# Shaping a nanobody against SRP19

The target is the signal recognition particle 19 kDa protein (SRP19) from Methanomicrobiales: MGTERILYPCYFNGTLTRAEGRRIPKSLALKSPKIQDIERTARRIGISDVVIEPNSHPAHWSHREGRLRISWDGSKESLIRKITKNLPEKQ

The starting binder is a nanobody of 116 residues: QVQLQESGGGLVQAGGSLRLSCVASGRISDDTVNVWFRQAPGKERKFVAAIWFGATRYAESVKGRFTISRDNAKNTVHLQMNSLKPEDTAVYYCHSEDVLTEEQYWGKGTQVTVSS

A model of the two together, with the target as the first chain:
Amino acid sequence: MGTERILYPCYFNGTLTRAEGRRIPKSLALKSPKIQDIERTARRIGISDVVIEPNSHPAHWSHREGRLRISWDGSKESLIRKITKNLPEKQ
Amino acid sequence: QVQLQESGGGLVQAGGSLRLSCVASGRISDDTVNVWFRQAPGKERKFVAAIWFGATRYAESVKGRFTISRDNAKNTVHLQMNSLKPEDTAVYYCHSEDVLTEEQYWGKGTQVTVSS
Repeated sequence: MGTERILYPCYFNGTLTRAEGRRIPKSLALKSPKIQDIERTARRIGISDVVIEPNSHPAHWSHREGRLRISWDGSKESLIRKITKNLPEKQ
Repeated sequence: QVQLQESGGGLVQAGGSLRLSCVASGRISDDTVNVWFRQAPGKERKFVAAIWFGATRYAESVKGRFTISRDNAKNTVHLQMNSLKPEDTAVYYCHSEDVLTEEQYWGKGTQVTVSS
């Protein structure tokens, strides 16, 4: 029984500044990730309650980026950190 | 500003080992991202390994052979390189990203040469 957390692809996007919505270190971020990349990572690390929704981040509302809704017992920051630790490596 | 200084490079025969060290003049904490890159002559600088909040990533070409670690108390990052191959010959650069300021810092590099 966890709190539902909303994640947007922009949180993990290395082409964006923090003001534009990135929430992880640039050195660990992906280049323009799609929602499916984040969903795949979340499922791979054992998070089963993952739902893709068509909603866009308010700062990017003209884009159709989607979002994830995830049940998570910890803080949103701890969820973001766990996903970030397990993102695919860059070449 | 943070300054980074690499050491531990040198000439080694294939199959040998080297341990690189990178000392930072400023504070290193768990939320600092530390990365090793390498650049072979005539090639682009390439990712080798990273560490952040104790999690590690490695380029596929070095998995199982290289280990990144760091000692926050000594402001030091290490790269243990085992089973070295001639293909590992490069200048190795230490890199640091401060998450709060987003400042990026680079060392001047240390040469690693692996002879066949």

The site on the target combines helical residues (Arg18, Ser27, Leu28, Arg81, Thr84, Lys85) with loop residues (Arg22 to Pro25, Glu89, Lys90). All structures and binding outcomes here are computational estimates, and none has been measured.

Each trial makes replacements in the reference, the best binder so far, and is compared with it. Numbering is sequential along each chain rather than by an antibody scheme, and CDR1 to CDR3 are the nanobody's binding loops.

## CDR2 and the neighbouring loops

Problem: What does Ala55Ile/Arg57Gly/Val99Gln do to the starting design?

Solution: It brings a predicted gain and becomes the reference. In CDR2, Ala55 meets only the target's Lys85, whereas the larger Ile55 also reaches Leu28, Arg81 and Thr84. Gly57 gives up arginine's hydrogen bonds to the target backbone at Leu28 and Thr84, while CDR3 position 99 stays against the target's Pro25. The binder also shifts, bringing its Trp52 onto the target's Ile24, so no single replacement can take the credit.

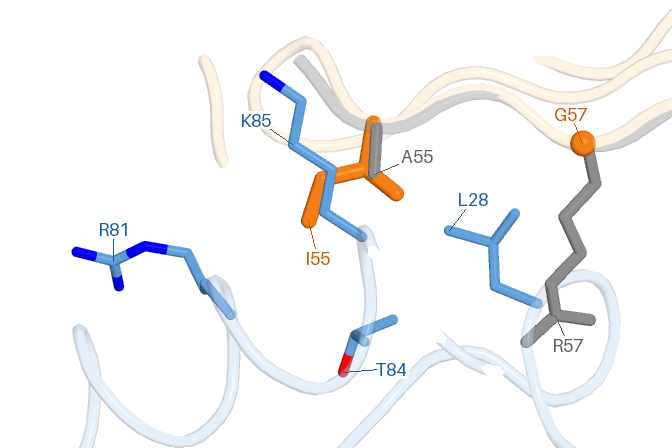
Arg57Gly and Ala55Ile in the new pose, by target Leu28, Arg81, Thr84 and Lys85, with old side chains gray, new ones orange and target residues blue. In every panel, a dashed line is a polar contact in that particular model; the text counts only contacts that most of the models share.

Problem: How does Ile55Val fare?

Solution: It is predicted to be harmful. Valine touches the same four target residues but is one carbon shorter, so it probably fills the space between them less well.

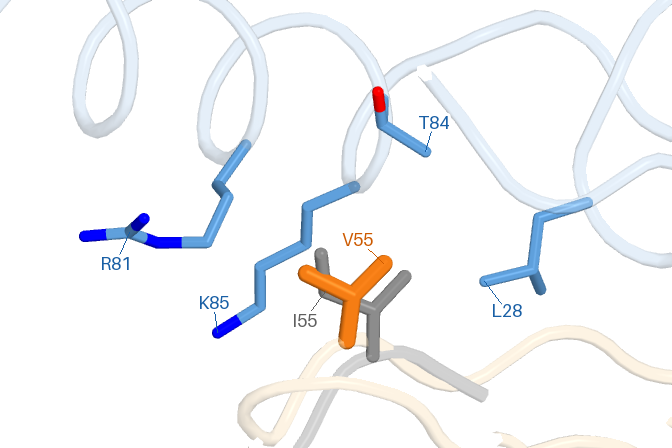
Ile55Val beside target Leu28, Arg81, Thr84 and Lys85.

Problem: What follows from Phe53Tyr/Gly57Glu/Leu100Arg?

Solution: The result is a large predicted loss, with no reliable binding pose. In the reference, Phe53 rests on the target's Arg81, Gly57 grazes its Leu28, and Leu100 has no lasting contact. Glutamate may crowd the space that glycine leaves open, but the three effects cannot be separated.

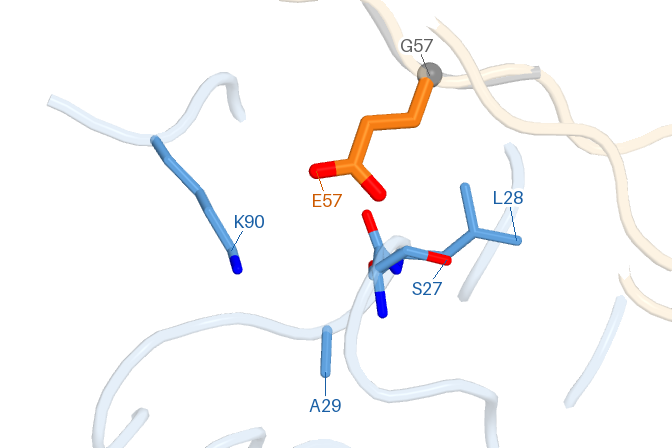
Gly57Glu laid onto the earlier pose, near target Ser27, Leu28, Ala29 and Lys90.

Problem: And Asp30Glu/Trp52Phe/Gly57Arg?

Solution: This is predicted to be very harmful, and the placement becomes uncertain. Asp30 in CDR1 has no steady target partner, but Trp52 spans the target's Ile24, Pro25, Leu28 and Arg81. A smaller ring may cover that largely nonpolar patch poorly, and Arg57 may no longer suit the shifted pose.

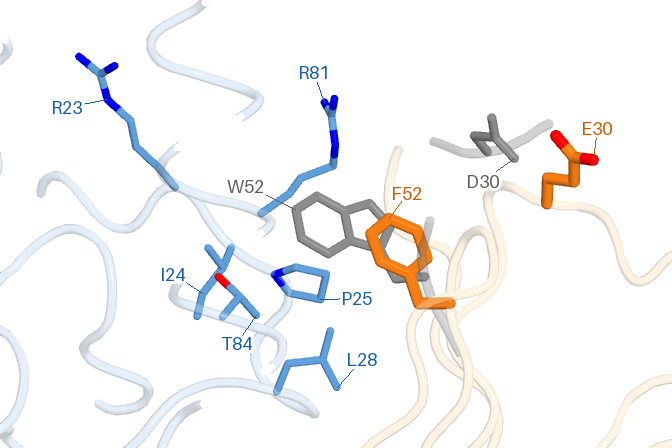
Trp52Phe and Asp30Glu, with target Arg23, Ile24, Pro25, Leu28, Arg81 and Thr84.

Problem: What comes of Phe53Tyr/Glu97Leu/Leu100Glu?

Solution: The set is predicted to be helpful and becomes the reference. Tyr53 lies against the target's Arg81 as phenylalanine does, while CDR3 positions 97 and 100 hold no steady contact before or after. The contacts do not explain the gain.

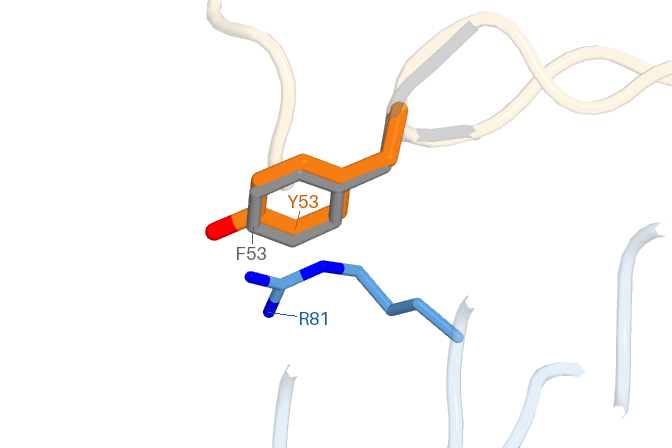
Phe53Tyr beside target Arg81.

## The CDR1 and CDR3 flanks and position 55

Problem: What is the effect of Val33Ile/Ile55Gly/Glu102Asp?

Solution: A large loss is predicted, and no dependable pose emerges. Glycine removes the side chain that meets four target residues. Val33, on the target's Pro25, also grows, and Glu102, on its Arg18, shortens, so any of the three could contribute.

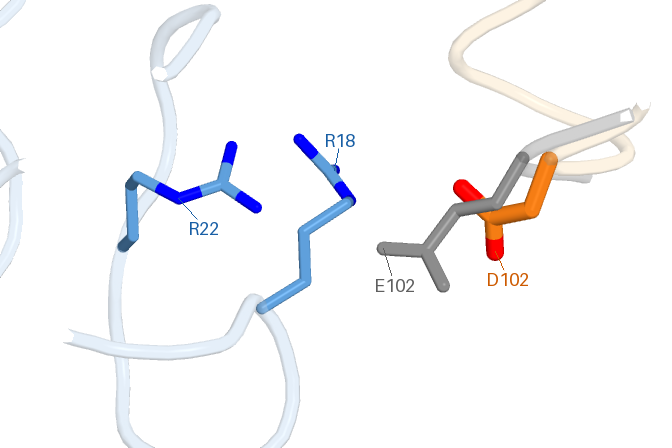
Glu102Asp laid onto the earlier pose, near target Arg18 and Arg22.

Problem: How does Val35Gly/Tyr53Phe/Glu102Lys compare?

Solution: It gives a predicted loss. Position 35 loses its faint touch on the target's Ser27, while Phe53 stays on its Arg81. Lys102 drops glutamate's contact with the target's Arg18, plausibly because like charges repel, although this replacement is not tested alone.

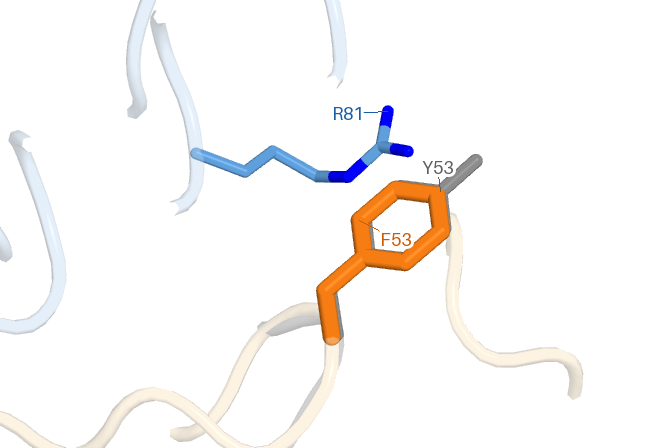
Tyr53Phe beside target Arg81.

Problem: What about Val33Ile/Ile55Leu/Glu102Asp?

Solution: This is predicted to be very harmful, leaving no trustworthy pose. Leucine matches isoleucine in size but branches differently, which may spoil the fit by the target's Leu28. Yet Val33Ile/Glu102Asp also appears in the set with Ile55Gly and could account for both losses.

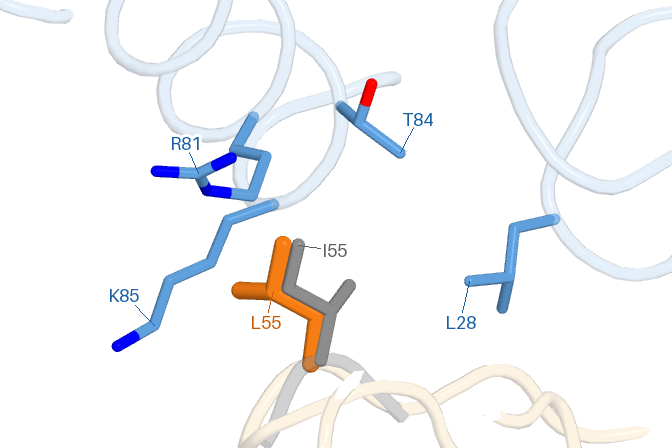
Ile55Leu laid onto the earlier pose, among target Leu28, Arg81, Thr84 and Lys85.

Problem: What happens with Gln99Val alone?

Solution: The predicted loss is large. In this reference, Gln99 lies against the target's Arg18 and Pro25, hydrogen bonding to Arg18 through its own backbone and to the backbone of Arg23. Valine keeps no steady contact, suggesting that this stretch of the target suits a longer, polar side chain.

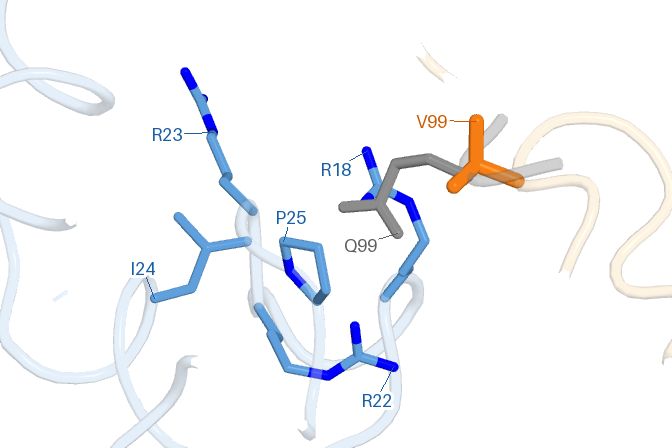
Gln99Val near target Arg18, Arg22, Arg23, Ile24 and Pro25.

Problem: What does Ile55Ala do?

Solution: It causes a large predicted loss. Alanine keeps the target's Thr84 and Lys85 but no longer reaches Leu28 or Arg81. The binder's Trp52 picks up Thr84, which apparently cannot make up for the missing bulk.

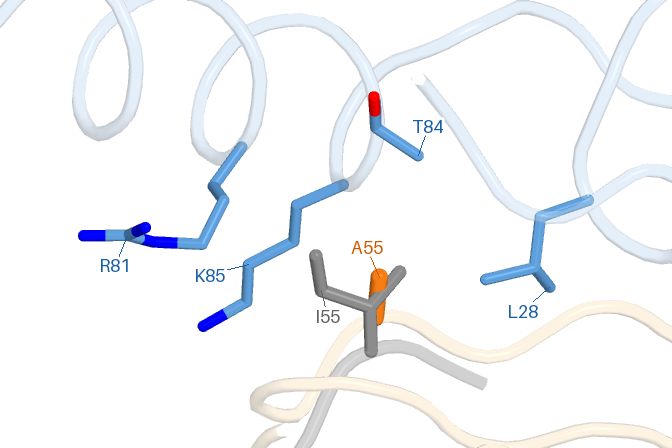
Ile55Ala beside target Leu28, Arg81, Thr84 and Lys85.

Problem: How does Val35Asn turn out?

Solution: It is predicted to be helpful and is carried forward in the new reference. Valine in this CDR1 position only brushes the target's Ser27, whereas asparagine hydrogen bonds to it. Giving that small polar residue a polar partner probably explains the gain.

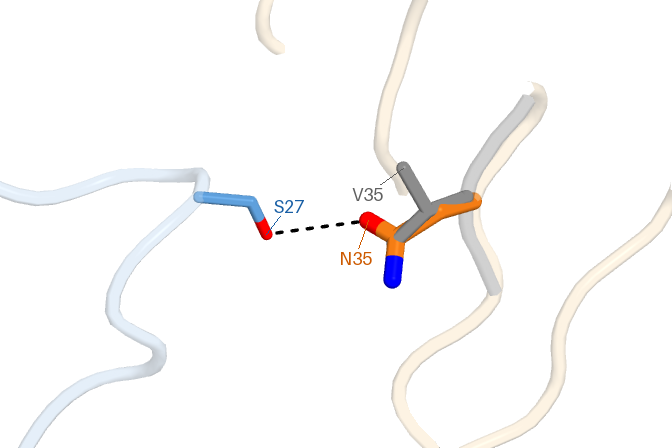
Val35Asn beside target Ser27.

## The CDR2 face against Leu28 and Arg81

Problem: What results from Val33Met/Ala50Trp/Trp52Leu?

Solution: A large predicted loss follows, with no convincing pose. In the reference, Val33 meets the target's Pro25 and Ala50 its Leu28. Enlarging both while removing the broad Trp52 ring probably disrupts the match in shape, even though all three positions stay hydrophobic.

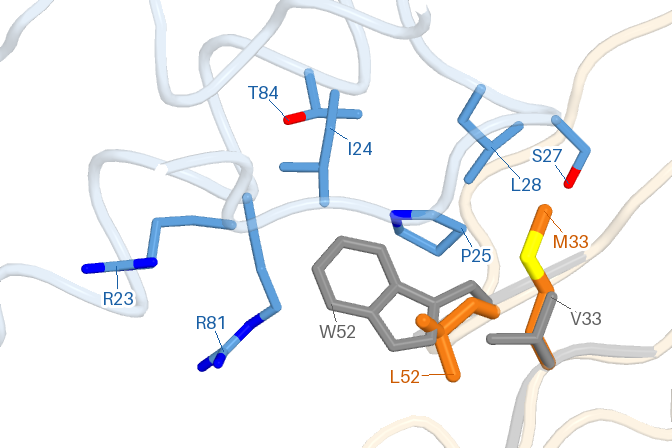
Trp52Leu and Val33Met laid onto the earlier pose, with target Arg23 to Pro25, Ser27, Leu28, Arg81 and Thr84.

Problem: How does Tyr53Phe/Thr56Ile/Gly57Glu fare?

Solution: It is predicted to be very harmful, and the pose is unresolved. Thr56 and Gly57 only skim the target's Leu28 in the reference. Phe53 is compatible with a pose in earlier designs, so suspicion falls more on those two neighbours, without singling out either.

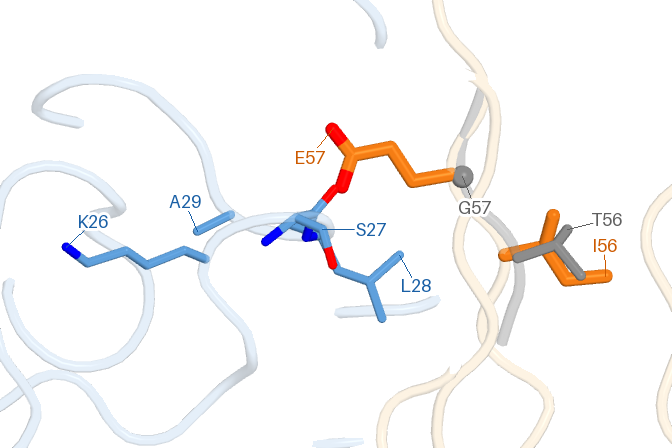
Gly57Glu and Thr56Ile laid onto the earlier pose, near target Lys26, Ser27, Leu28 and Ala29.

Problem: What does Tyr53Glu do?

Solution: The outcome is a large predicted loss. Glutamate still touches the target's Arg81, but no salt bridge appears despite their opposite charges. An aromatic ring, which can lie flat against arginine, seems the better partner here.

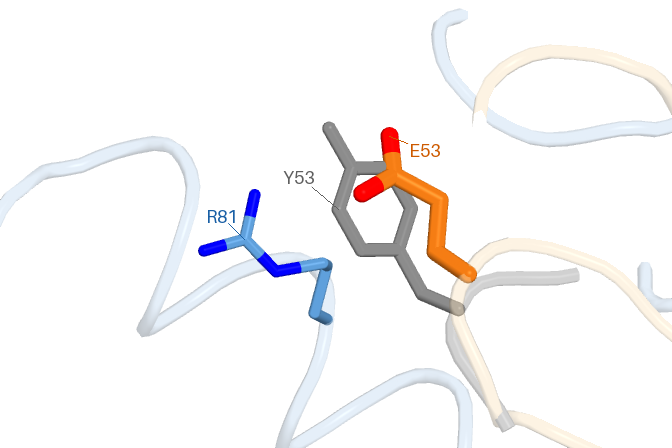
Tyr53Glu beside target Arg81.

Problem: What is the effect of Ile55Phe?

Solution: It is predicted to be very harmful, and the binder finds no reliable placement. The rigid ring is probably too bulky for the space isoleucine occupies among the target's Leu28, Arg81, Thr84 and Lys85.

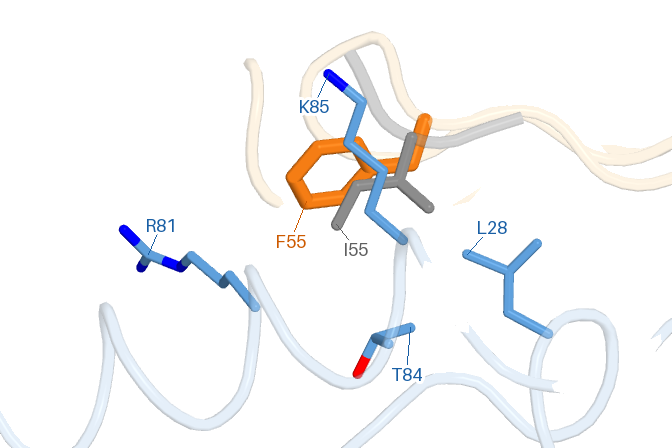
Ile55Phe with target Leu28, Arg81, Thr84 and Lys85.

Problem: What comes of Trp52Phe/Tyr53Phe/Gln99Val?

Solution: A large loss is predicted, without a credible pose. Trp52 and Gln99 both cover the target's Ile24 and Pro25 in the reference, and both shrink. Gln99Val alone is very costly in the previous reference, so this result says little about the two rings.

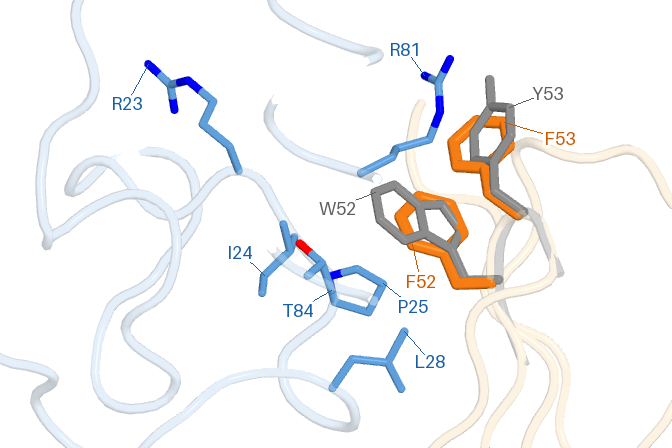
Trp52Phe and Tyr53Phe laid onto the earlier pose, with target Arg23 to Pro25, Leu28, Arg81 and Thr84.

Problem: And Ile55Gly by itself?

Solution: It too brings a large predicted loss and an uncertain pose. Glycine has no side chain to set against the target's Leu28 and Arg81, and may also loosen CDR2. With the valine, alanine and phenylalanine results, this suggests a narrow size preference.

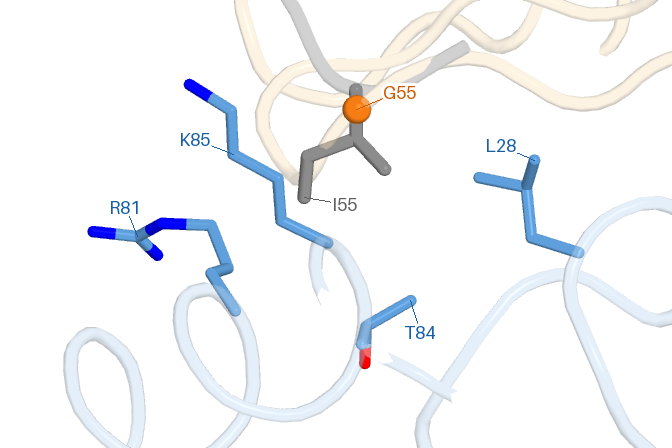
Ile55Gly laid onto the earlier pose, by target Leu28, Arg81, Thr84 and Lys85.

Problem: What follows from Trp52Ser/Tyr53Ala/Gly57Asp?

Solution: The set is predicted to be very harmful, with no well-defined pose. It strips away both rings that meet the target's Arg81 and adds a charge near its Leu28. Lost packing is a likely cause, though the replacements are not separated.

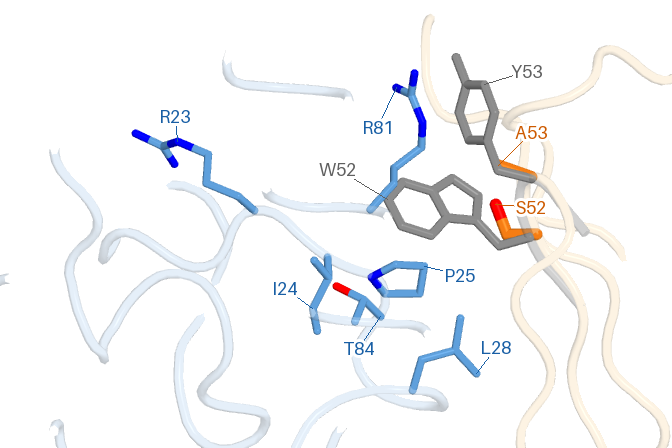
Trp52Ser and Tyr53Ala laid onto the earlier pose, with target Arg23 to Pro25, Leu28, Arg81 and Thr84.

## The whole interface

The best design carries Val35Asn/Phe53Tyr/Ala55Ile/Arg57Gly/Glu97Leu/Val99Gln/Leu100Glu, a large predicted gain over the start, and its interface is modelled with confidence.

Its sequence is: QVQLQESGGGLVQAGGSLRLSCVASGRISDDTVNNWFRQAPGKERKFVAAIWYGITGYAESVKGRFTISRDNAKNTVHLQMNSLKPEDTAVYYCHSLDQETEEQYWGKGTQVTVSS

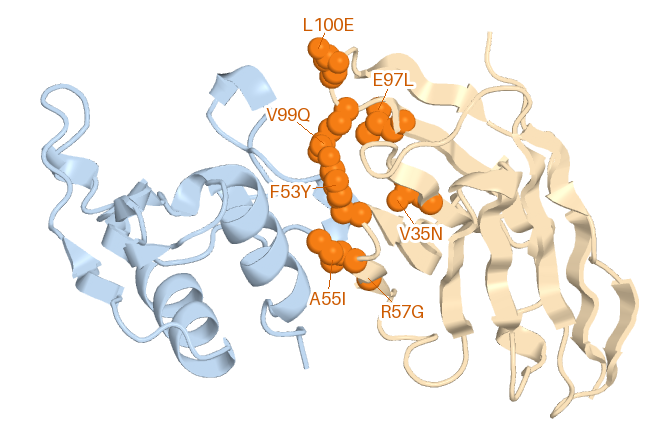
The final complex, with the target pale blue, the binder pale orange and side chains that differ from the start as orange spheres.

The predictions favor a closely fitted CDR2. Isoleucine at binder position 55 suits the space among the target's Leu28, Arg81, Thr84 and Lys85, and both smaller side chains and phenylalanine do worse. Position 53 favors an aromatic ring over glutamate against the target's Arg81. Trp52, across the target's Ile24, Pro25, Leu28 and Arg81, and the small Val33, Ala50 and Gly57 look worth keeping, though they are only ever replaced in combination.

On the flanks, the predictions favor polar amides: Asn35 to hydrogen bond with the target's Ser27, and Gln99 to reach its Arg18, Ile24 and Pro25. The binder's framework adds Phe47 against the target's Ser27 and a salt bridge from Lys63 to the target's Glu89, neither tested by replacement. The clearest things to avoid are resizing position 55, trading the ring at 53 for an acid, and putting valine at 99.